# Reading a nanobody interface on an HPr protein

The surface covered by this nanobody had two parts: a helical patch of mostly nonpolar side chains with an aspartate among them, and a neighboring stretch of strand and loop where valines mixed with charged residues. It belonged to an HPr family phosphocarrier protein from a Deltaproteobacteria bacterium.

Target sequence: MQTIERELTVLNKFGLHARSAATIVKELNKYKSKVVLKKGDAVVDGKSILDIITLNCPKGSRIVAEITGEDAADAIKALTELFANRFGEE

Starting nanobody: DVQLVESGGGLVQPGGSLRLSCAASGRTSSTIAAGWFRQAPGKAREFVVAIGRASNTKDAVSLEGRFTISRDNAKNTVYLQINSLRPEDTAVYYCASSGIRIKSTGRLLPDDDYWGQGTLVTVSS

Here is the predicted structure of the unmutated complex.
């Protein structure tokens, strides 16, 4: 069982909003690992679309993903690619 | 398991107002994120408004602030106030909530959202 922590930067124009949050949750649900997203004092479930929408992450926000589980390496790789690709948005 | 039941939908005239309710039952935490989505016939479900665990709110900018979410923790109920109704607001409205602290063990549920069955709002003159 491993825990991976990585800082991710929100690069898309509109930030984490309903569509990008849904994209994140859809991808992360492919993995068994527990995912926690942290911004400042806020700590939320990375598999909860409502938690992500209300995390308030405009473009430029830095968040920390903490992923724990046997497939954590695969999950963080997929999540990192989503952030780098701006969730398929501008 | 959490069950969400929406109510309050119906037929209204343009310019009117309507208040929808979403009652939660089952093993719920006193502090959950909740939100409203809607789906018009033949369209994808779209985000309307959400309230976070800290009671911060986020709405869809395209809806021009006409949709306000609130909640009553004592009744385990979330509300959607819809003002200045327009024909394009015609849709089935769904409430959703996060699954955090749903299990008796305090563990987060693997599925992060619970959805109601929806309540129909029809806006026509």
């Amino acid at each position: 069982m491993q825990t991976i922590e990585r800082e991710l930067t929100v690069l898309n124009k509109f930030g984490l909003h309903a569509r990008s949050a849904a994209t994140i949750v859809k991808e992360l649900n492919k993995y068994k690992s527990k995912v926690v997203l942290k911004k400042g004092d806020a700590v939320v479930d990375g598999k909860s679309i409502l938690d992500i929408i209300t995390l308030n992450c405009p473009k430029g926000s830095r968040i920390v993903a903490e992923i724990t589980g046997e497939d954590a390496a695969d999950a963080i790789k997929a999540l990192t690619e989503l952030f780098a690709n701006r969730f398929g948005e501008e | 398991d959490v069950q969400l039941v929406e109510s309050g939908g119906g037929l209204v005239q343009p310019g009117g107002s309507l208040r929808l309710s979403c009652a939660a039952s089952g093993r719920t935490s006193s502090t959950i994120a909740a939100g409203w989505f809607r789906q018009a016939p033949g369209k994808a479900r779209e985000f309307v408004v959400a309230i976070g665990r800290a009671s911060n709110t986020k709405d869809a900018v395209s809806l021009e602030g006409r949709f306000t979410i609130s909640r009553d923790n004592a009744k385990n109920t979330v509300y959607l106030q819809i003002n200045s109704l327009r024909p394009e607001d015609t849709a089935v409205y769904y409430c959703a909530s996060s699954g955090i602290r749903i299990k008796s063990t305090g563990r987060l549920l693997p599925d992060d959202d619970y959805w109601g069955q929806g309540t129909l709002v029809t806006v026509s003159s």

Nothing here was measured; structures and outcomes alike are computed predictions. Numbering runs sequentially along each chain, not by an antibody scheme. Target residues are always labeled as such, and all others belong to the binder.

At the start, A33, F37, F47 and K58 covered target A18, L50 and I53. R53 formed a salt bridge with target D51, N56 hydrogen-bonded to the backbone of target T54, and I100 lay against target D45. Each variant was made from the best design so far, called the working design, and compared with it.

## 1. G35L + L108G

G35 in CDR1 grazed target L50, while L108 in CDR3 had no lasting contact. For this variant, the interface was predicted to bind far worse. No reliable complex emerged. Leucine may have crowded a space that suited glycine, though the two mutations were not separated.

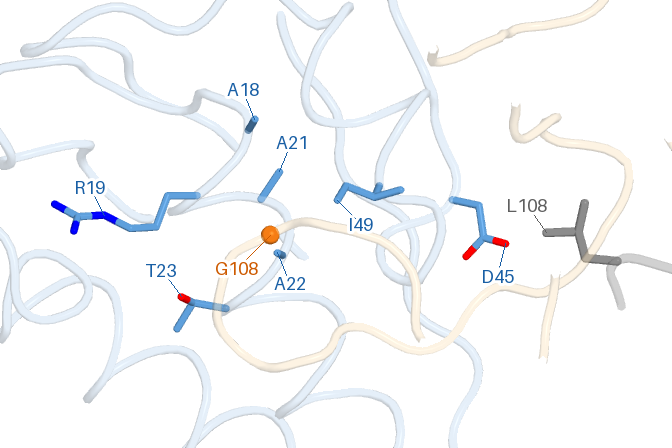
L108G overlaid on the earlier pose, with target A18, D45 and I49; in close-ups, old side chains are gray, new ones orange and target residues blue. These views use one predicted model apiece and draw its polar contacts as dashes; the description keeps to bonds found in a majority of the models.

## 2. A34I + D112W

A34 in CDR1 brushed target L50, and D112 in CDR3 made no stable contact. Put simply, the pair was expected to make the binder stick much less tightly. The binder could not be placed with confidence. Both mutations added bulk, and either might have disturbed the fit.

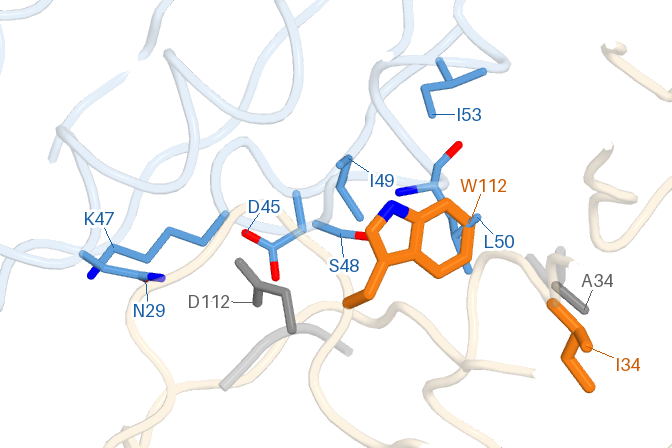
A34I + D112W overlaid on the earlier pose, with target D45, K47 and L50.

## 3. G52I + I100E

G52 in CDR2 lay at the edge of target T54, and I100 rested on target D45. In terms of predicted binding, this variant was far inferior to the working design. Its pose was uncertain. Glutamate beside an aspartate could have been repelled, or isoleucine could have cramped CDR2.

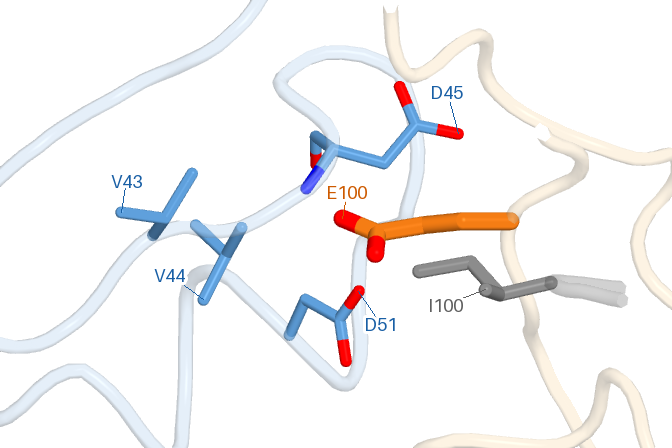
I100E overlaid on the earlier pose, with target V43, V44 and D45.

## 4. R107E + D112H

Neither CDR3 residue held the target steadily. The prediction placed the variant above the working design, and both mutations were carried forward. H112 made a backbone hydrogen bond to target D45, while E107 stayed free. Removing a negative charge near that aspartate plausibly let the loop approach.

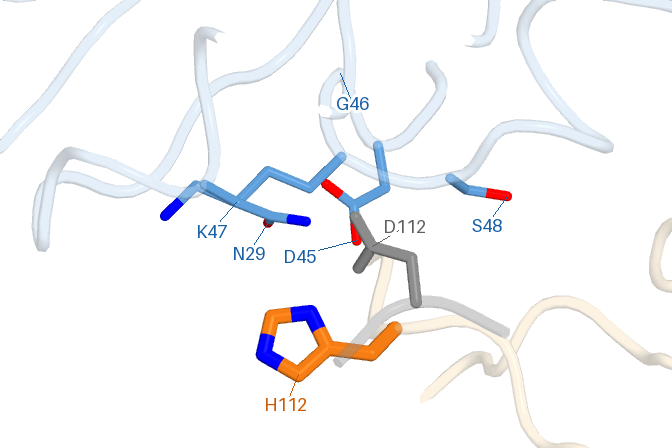
D112H with target D45, K47 and S48.

## 5. A50F + P110R

A50 in CDR2 sat lightly over target L50, I53 and T54, and P110 in CDR3 pressed against target V44 and D45. Here the call was that predicted binding fell sharply. No dependable pose remained. Phenylalanine may have been too large for the space over the helical patch, although arginine could also have unsettled CDR3.

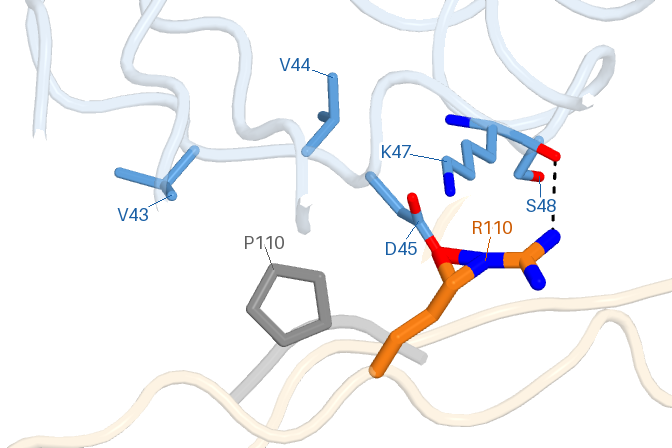
P110R with target V44 and D45.

## 6. I51L + D113R

I51 in CDR2 skimmed target T54. D113 in CDR3 lay against target S48 and L50, hydrogen-bonding to target S48 and the backbone of target I49. For this variant, modelled binding was far worse, without a trustworthy pose. Backbone amides at the start of a helix welcome a carboxylate, a role arginine cannot fill, so D113R was the likelier cause.

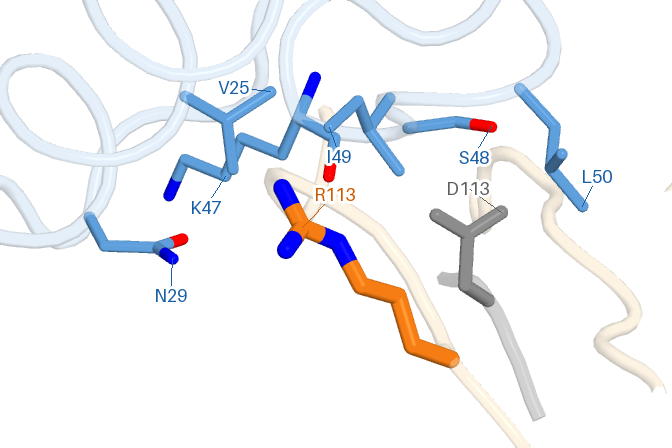
D113R overlaid on the earlier pose, with target S48, I49 and L50.

## 7. G35S + D113S

G35 only just reached target L50, while D113 held the segment from target S48 to L50. Put simply, the binder was predicted to stick much less tightly. Again the complex was poorly defined. Serine, short and neutral, probably could not replace the carboxylate, but position 35 may also have lacked room for any side chain.

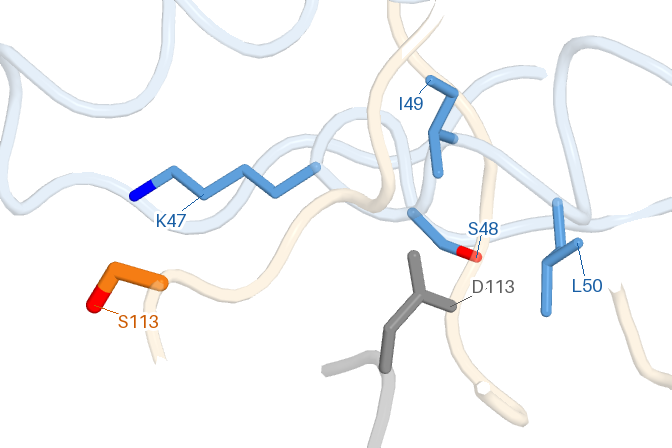
D113S overlaid on the earlier pose, with target K47, S48, I49 and L50.

## 8. S55G + R101Y + P110G + H112D

S55 in CDR2 had no regular partner. In CDR3, R101 sat near the like-charged target K34, P110 leaned on target V44 and D45, and H112 had its backbone bond to target D45. In terms of expected binding, the variant was inferior to the working design.

G55, Y101 and D112 made no lasting contacts, and G110 only grazed target D45. S98 gained a hydrogen bond to target S48, but D113 stopped packing against that serine. A looser hold around target D45 may have outweighed any relief of charge repulsion.

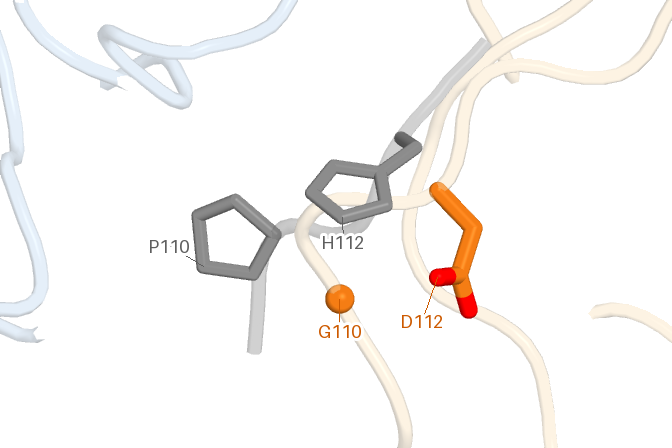
P110G + H112D, with the old binder overlaid on the new pose and no target residue close enough to draw.

## 9. K58V + I100P

K58 in CDR2 lay on target I53, and I100 by now had no consistent contact. The computed result put the variant above the working design, so both mutations stayed. V58 touched target I53 and T54, while P100 remained off the target. A compact nonpolar side chain probably suited this patch, and proline may have stiffened CDR3.

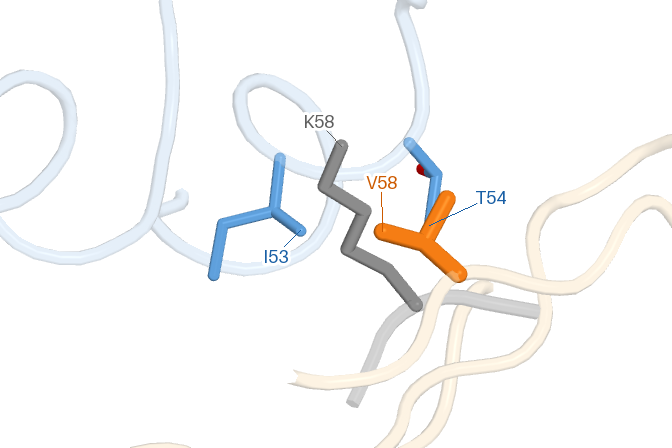
K58V with target I53 and T54.

## 10. N56Q + V58E

N56 bonded to the backbone of target T54, and V58 covered target I53 and T54. The call here was that predicted binding went down. Q56 kept the bond and added packing against target T54, and E58 kept valine's partners, but framework F37 lost target L50. Charge on a nonpolar patch may have been costly, or the longer side chains may have shifted the binder.

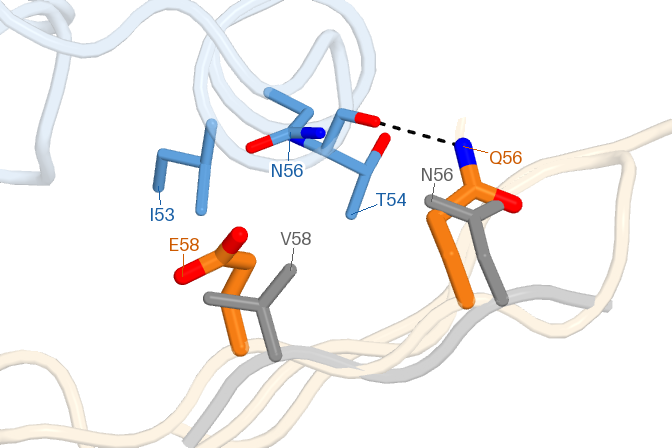
N56Q + V58E with target I53 and T54.

## 11. A33G + I51F + V58P + S97V

A33 in CDR1 rested on target L50, and V58 on target I53 and T54. I51 brushed target T54, and S97 in CDR3 brushed target L50. For this variant, the interface was expected to bind far worse. With four mutations around the helical patch and no reliable pose, the cause could not be assigned.

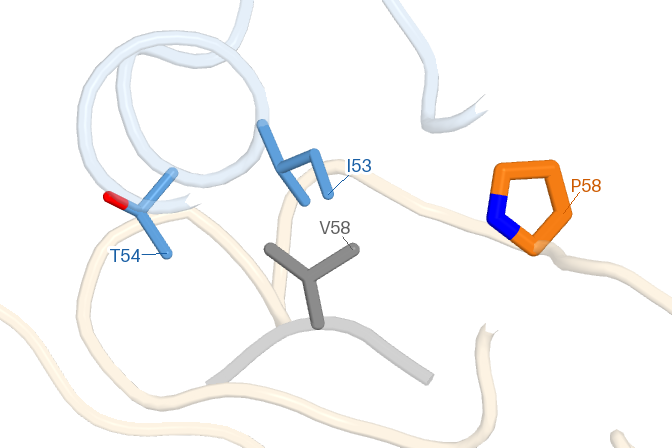
V58P overlaid on the earlier pose, with target I53 and T54.

## 12. I102V + H112D

I102 in CDR3 was not engaged, whereas H112 now hydrogen-bonded to target D45 and lay against both it and target K47. Put simply, the pair was predicted to loosen the binder's hold. Neither new residue made a stable contact, although L108 reached target V36. Since I102V was conservative, losing histidine's contacts and restoring a negative charge near target D45 seemed the likelier explanation.

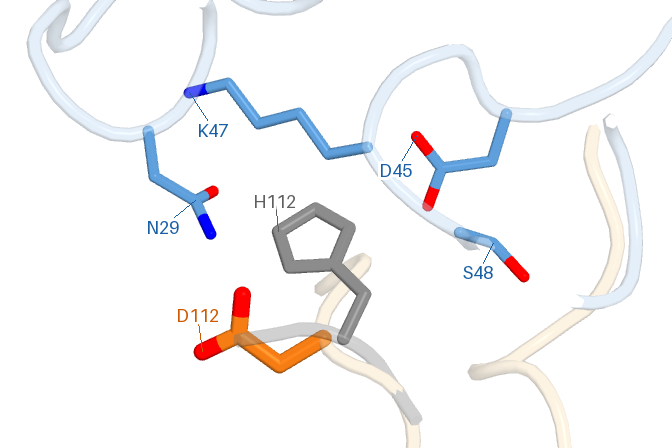
H112D with target D45, K47 and S48.

## 13. A96F + H112D

A96, at the base of CDR3, lightly touched target L50, and H112 held target D45 and K47. In terms of modelled binding, the variant was far inferior to the working design. It had no convincing pose. The previous variant had kept one despite H112D, which suggested that phenylalanine added a clash near target L50.

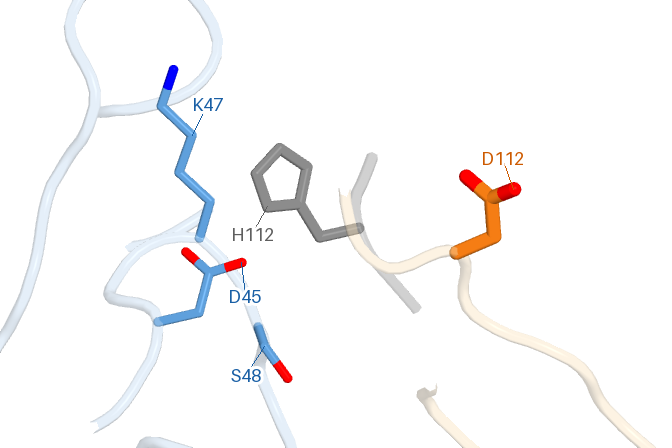
H112D with target D45, K47 and S48.

## 14. R101F + P110G

At this stage, neither R101 nor P110 touched the target consistently. The prediction put this variant above the working design, and both mutations were kept.

F101 spread across target V36, V43, V44 and D45, while G110 stayed clear. K103 gained packing against target V43 and a hydrogen bond to the backbone of target D41, and T105 made a backbone bond to target K34. The ring probably suited the valine-rich strands and drew the loop onto them. Tyrosine had found no such seat in variant 8, so its hydroxyl or the accompanying residues may have mattered.

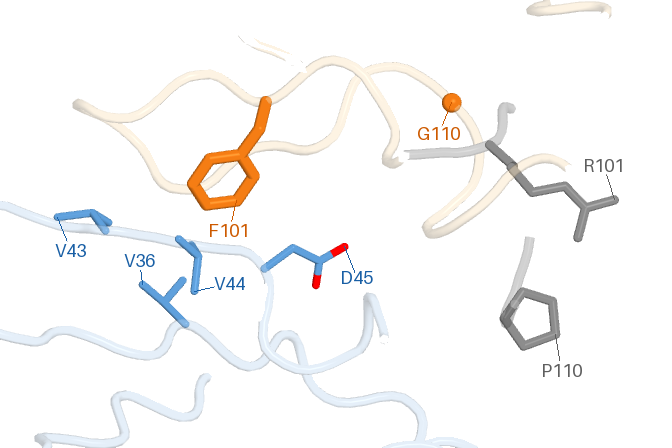
R101F + P110G, with the old binder overlaid on the new pose, beside target V36, V43, V44 and D45.

## 15. A50V + R53Y

A50 skimmed target L50, I53 and T54, and R53 in CDR2 paired with target D51. Here the call was a steep drop in predicted binding.

V50 packed against alanine's former neighbors, but Y53 found no partner. A96 gained target L50, S98 bonded to target D51 and H112 reached target S48, while K103 lost its bond to target D41. The added contacts apparently could not make up for the lost salt bridge, though valine may also have crowded the site.

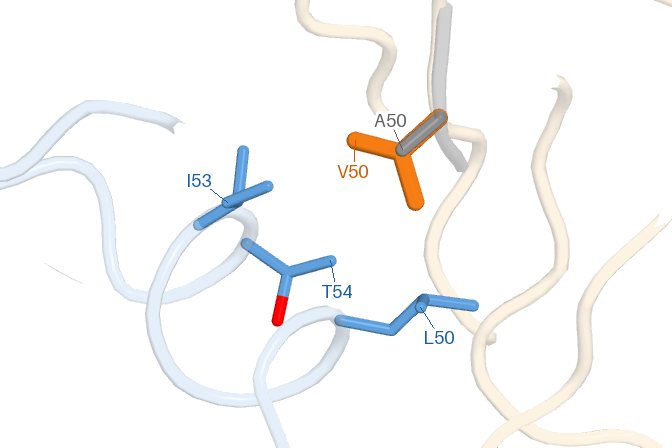
A50V with target L50, I53 and T54.

## 16. A54R + K103P + S104D + L108T

A54 in CDR2 and S104 in CDR3 had no steady partners. K103 held target V43 and the backbone of target D41, and L108 grazed target D45. For this variant, the interface was predicted to bind better, and all four mutations were carried forward.

R54 lay against target D41 and A42, and T108 hydrogen-bonded to target D45. P103 kept only target V43, D104 stayed free, and E107 settled against target K34. Arginine near an aspartate and a hydroxyl beside a carboxylate both made chemical sense, but no single mutation could be credited.

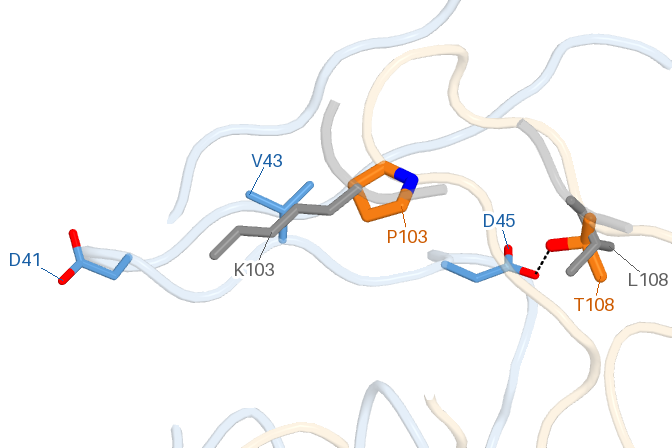
K103P + L108T with target D41, V43 and D45.

## 17. T57I + I102D

Neither T57 in CDR2 nor I102 had a lasting contact. Put simply, the binder was expected to stick about as before, and the working design stood. The new residues also stayed off the target, which probably explained the tolerance. T108 lost its bond to target D45 at no evident cost.

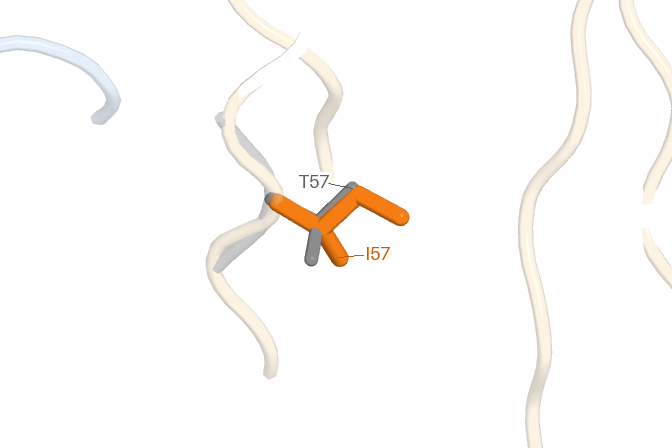
T57I, with no target residue close enough to draw.

## 18. T108P + D113E

T108 bonded to target D45. D113 lay against target S48 and I49, hydrogen-bonding to that serine and to the backbone of target I49 and L50. In terms of predicted binding, the variant was on par with the working design and was not adopted.

E113 kept all those interactions and also packed against target L50, suggesting that the carboxylate mattered more than its reach. P108 met target K34, while F101 lost target V36, and T105 and E107 lost target K34. Gains and losses may have cancelled.

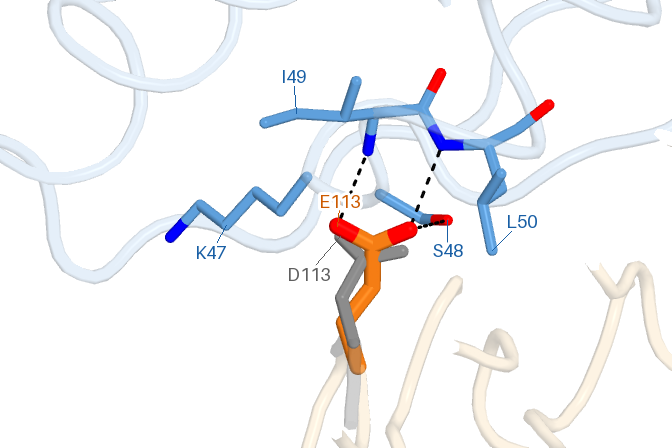
D113E with target K47, S48, I49 and L50.

## What the predictions favored

The best design was variant 16, which accumulated R107E + D112H, K58V + I100P, R101F + P110G and A54R + K103P + S104D + L108T. It had a confidently modelled interface and was predicted to bind far better than the start.

Final nanobody: DVQLVESGGGLVQPGGSLRLSCAASGRTSSTIAAGWFRQAPGKAREFVVAIGRRSNTVDAVSLEGRFTISRDNAKNTVYLQINSLRPEDTAVYYCASSGPFIPDTGETLGDHDYWGQGTLVTVSS

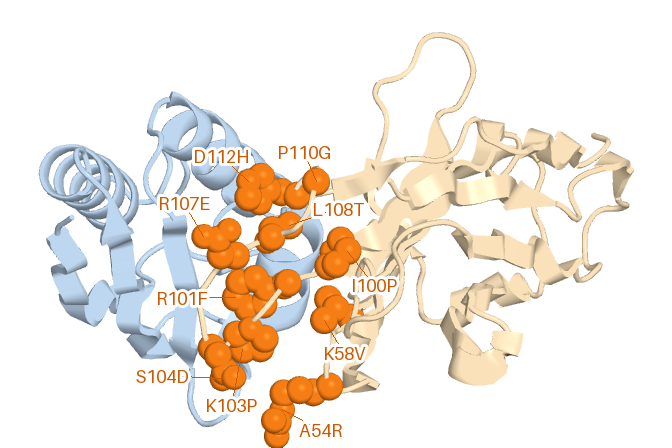
The final complex, with the target pale blue, the binder pale orange and side chains that differ from the start as orange spheres.

Over target A18, L50 and I53, the predictions favored a close nonpolar fit: small A33 and A96, aromatic F37 and F47, and compact V58. They also favored retaining R53 opposite target D51, N56 at the backbone of target T54, and a carboxylate at 113, aspartate or glutamate, for target S48 and the backbone just beyond it.

Along the strands and loops, they favored phenylalanine at 101 over the target's valines, with P103 alongside, and histidine at 112 against target D45 and K47. At the rim, R54 met target D41, E107 formed a salt bridge with target K34, and T108 offered an apparently dispensable bond to target D45. Positions 57 and 102 tolerated change.

The changes to avoid were added bulk at the small residues 34, 35, 50, 52 and 96, loss of the charge at 53 or 113, and aspartate at 112 or glutamate at 58. Every mutation came with at least one other, so these preferences remained inferences from predicted binding.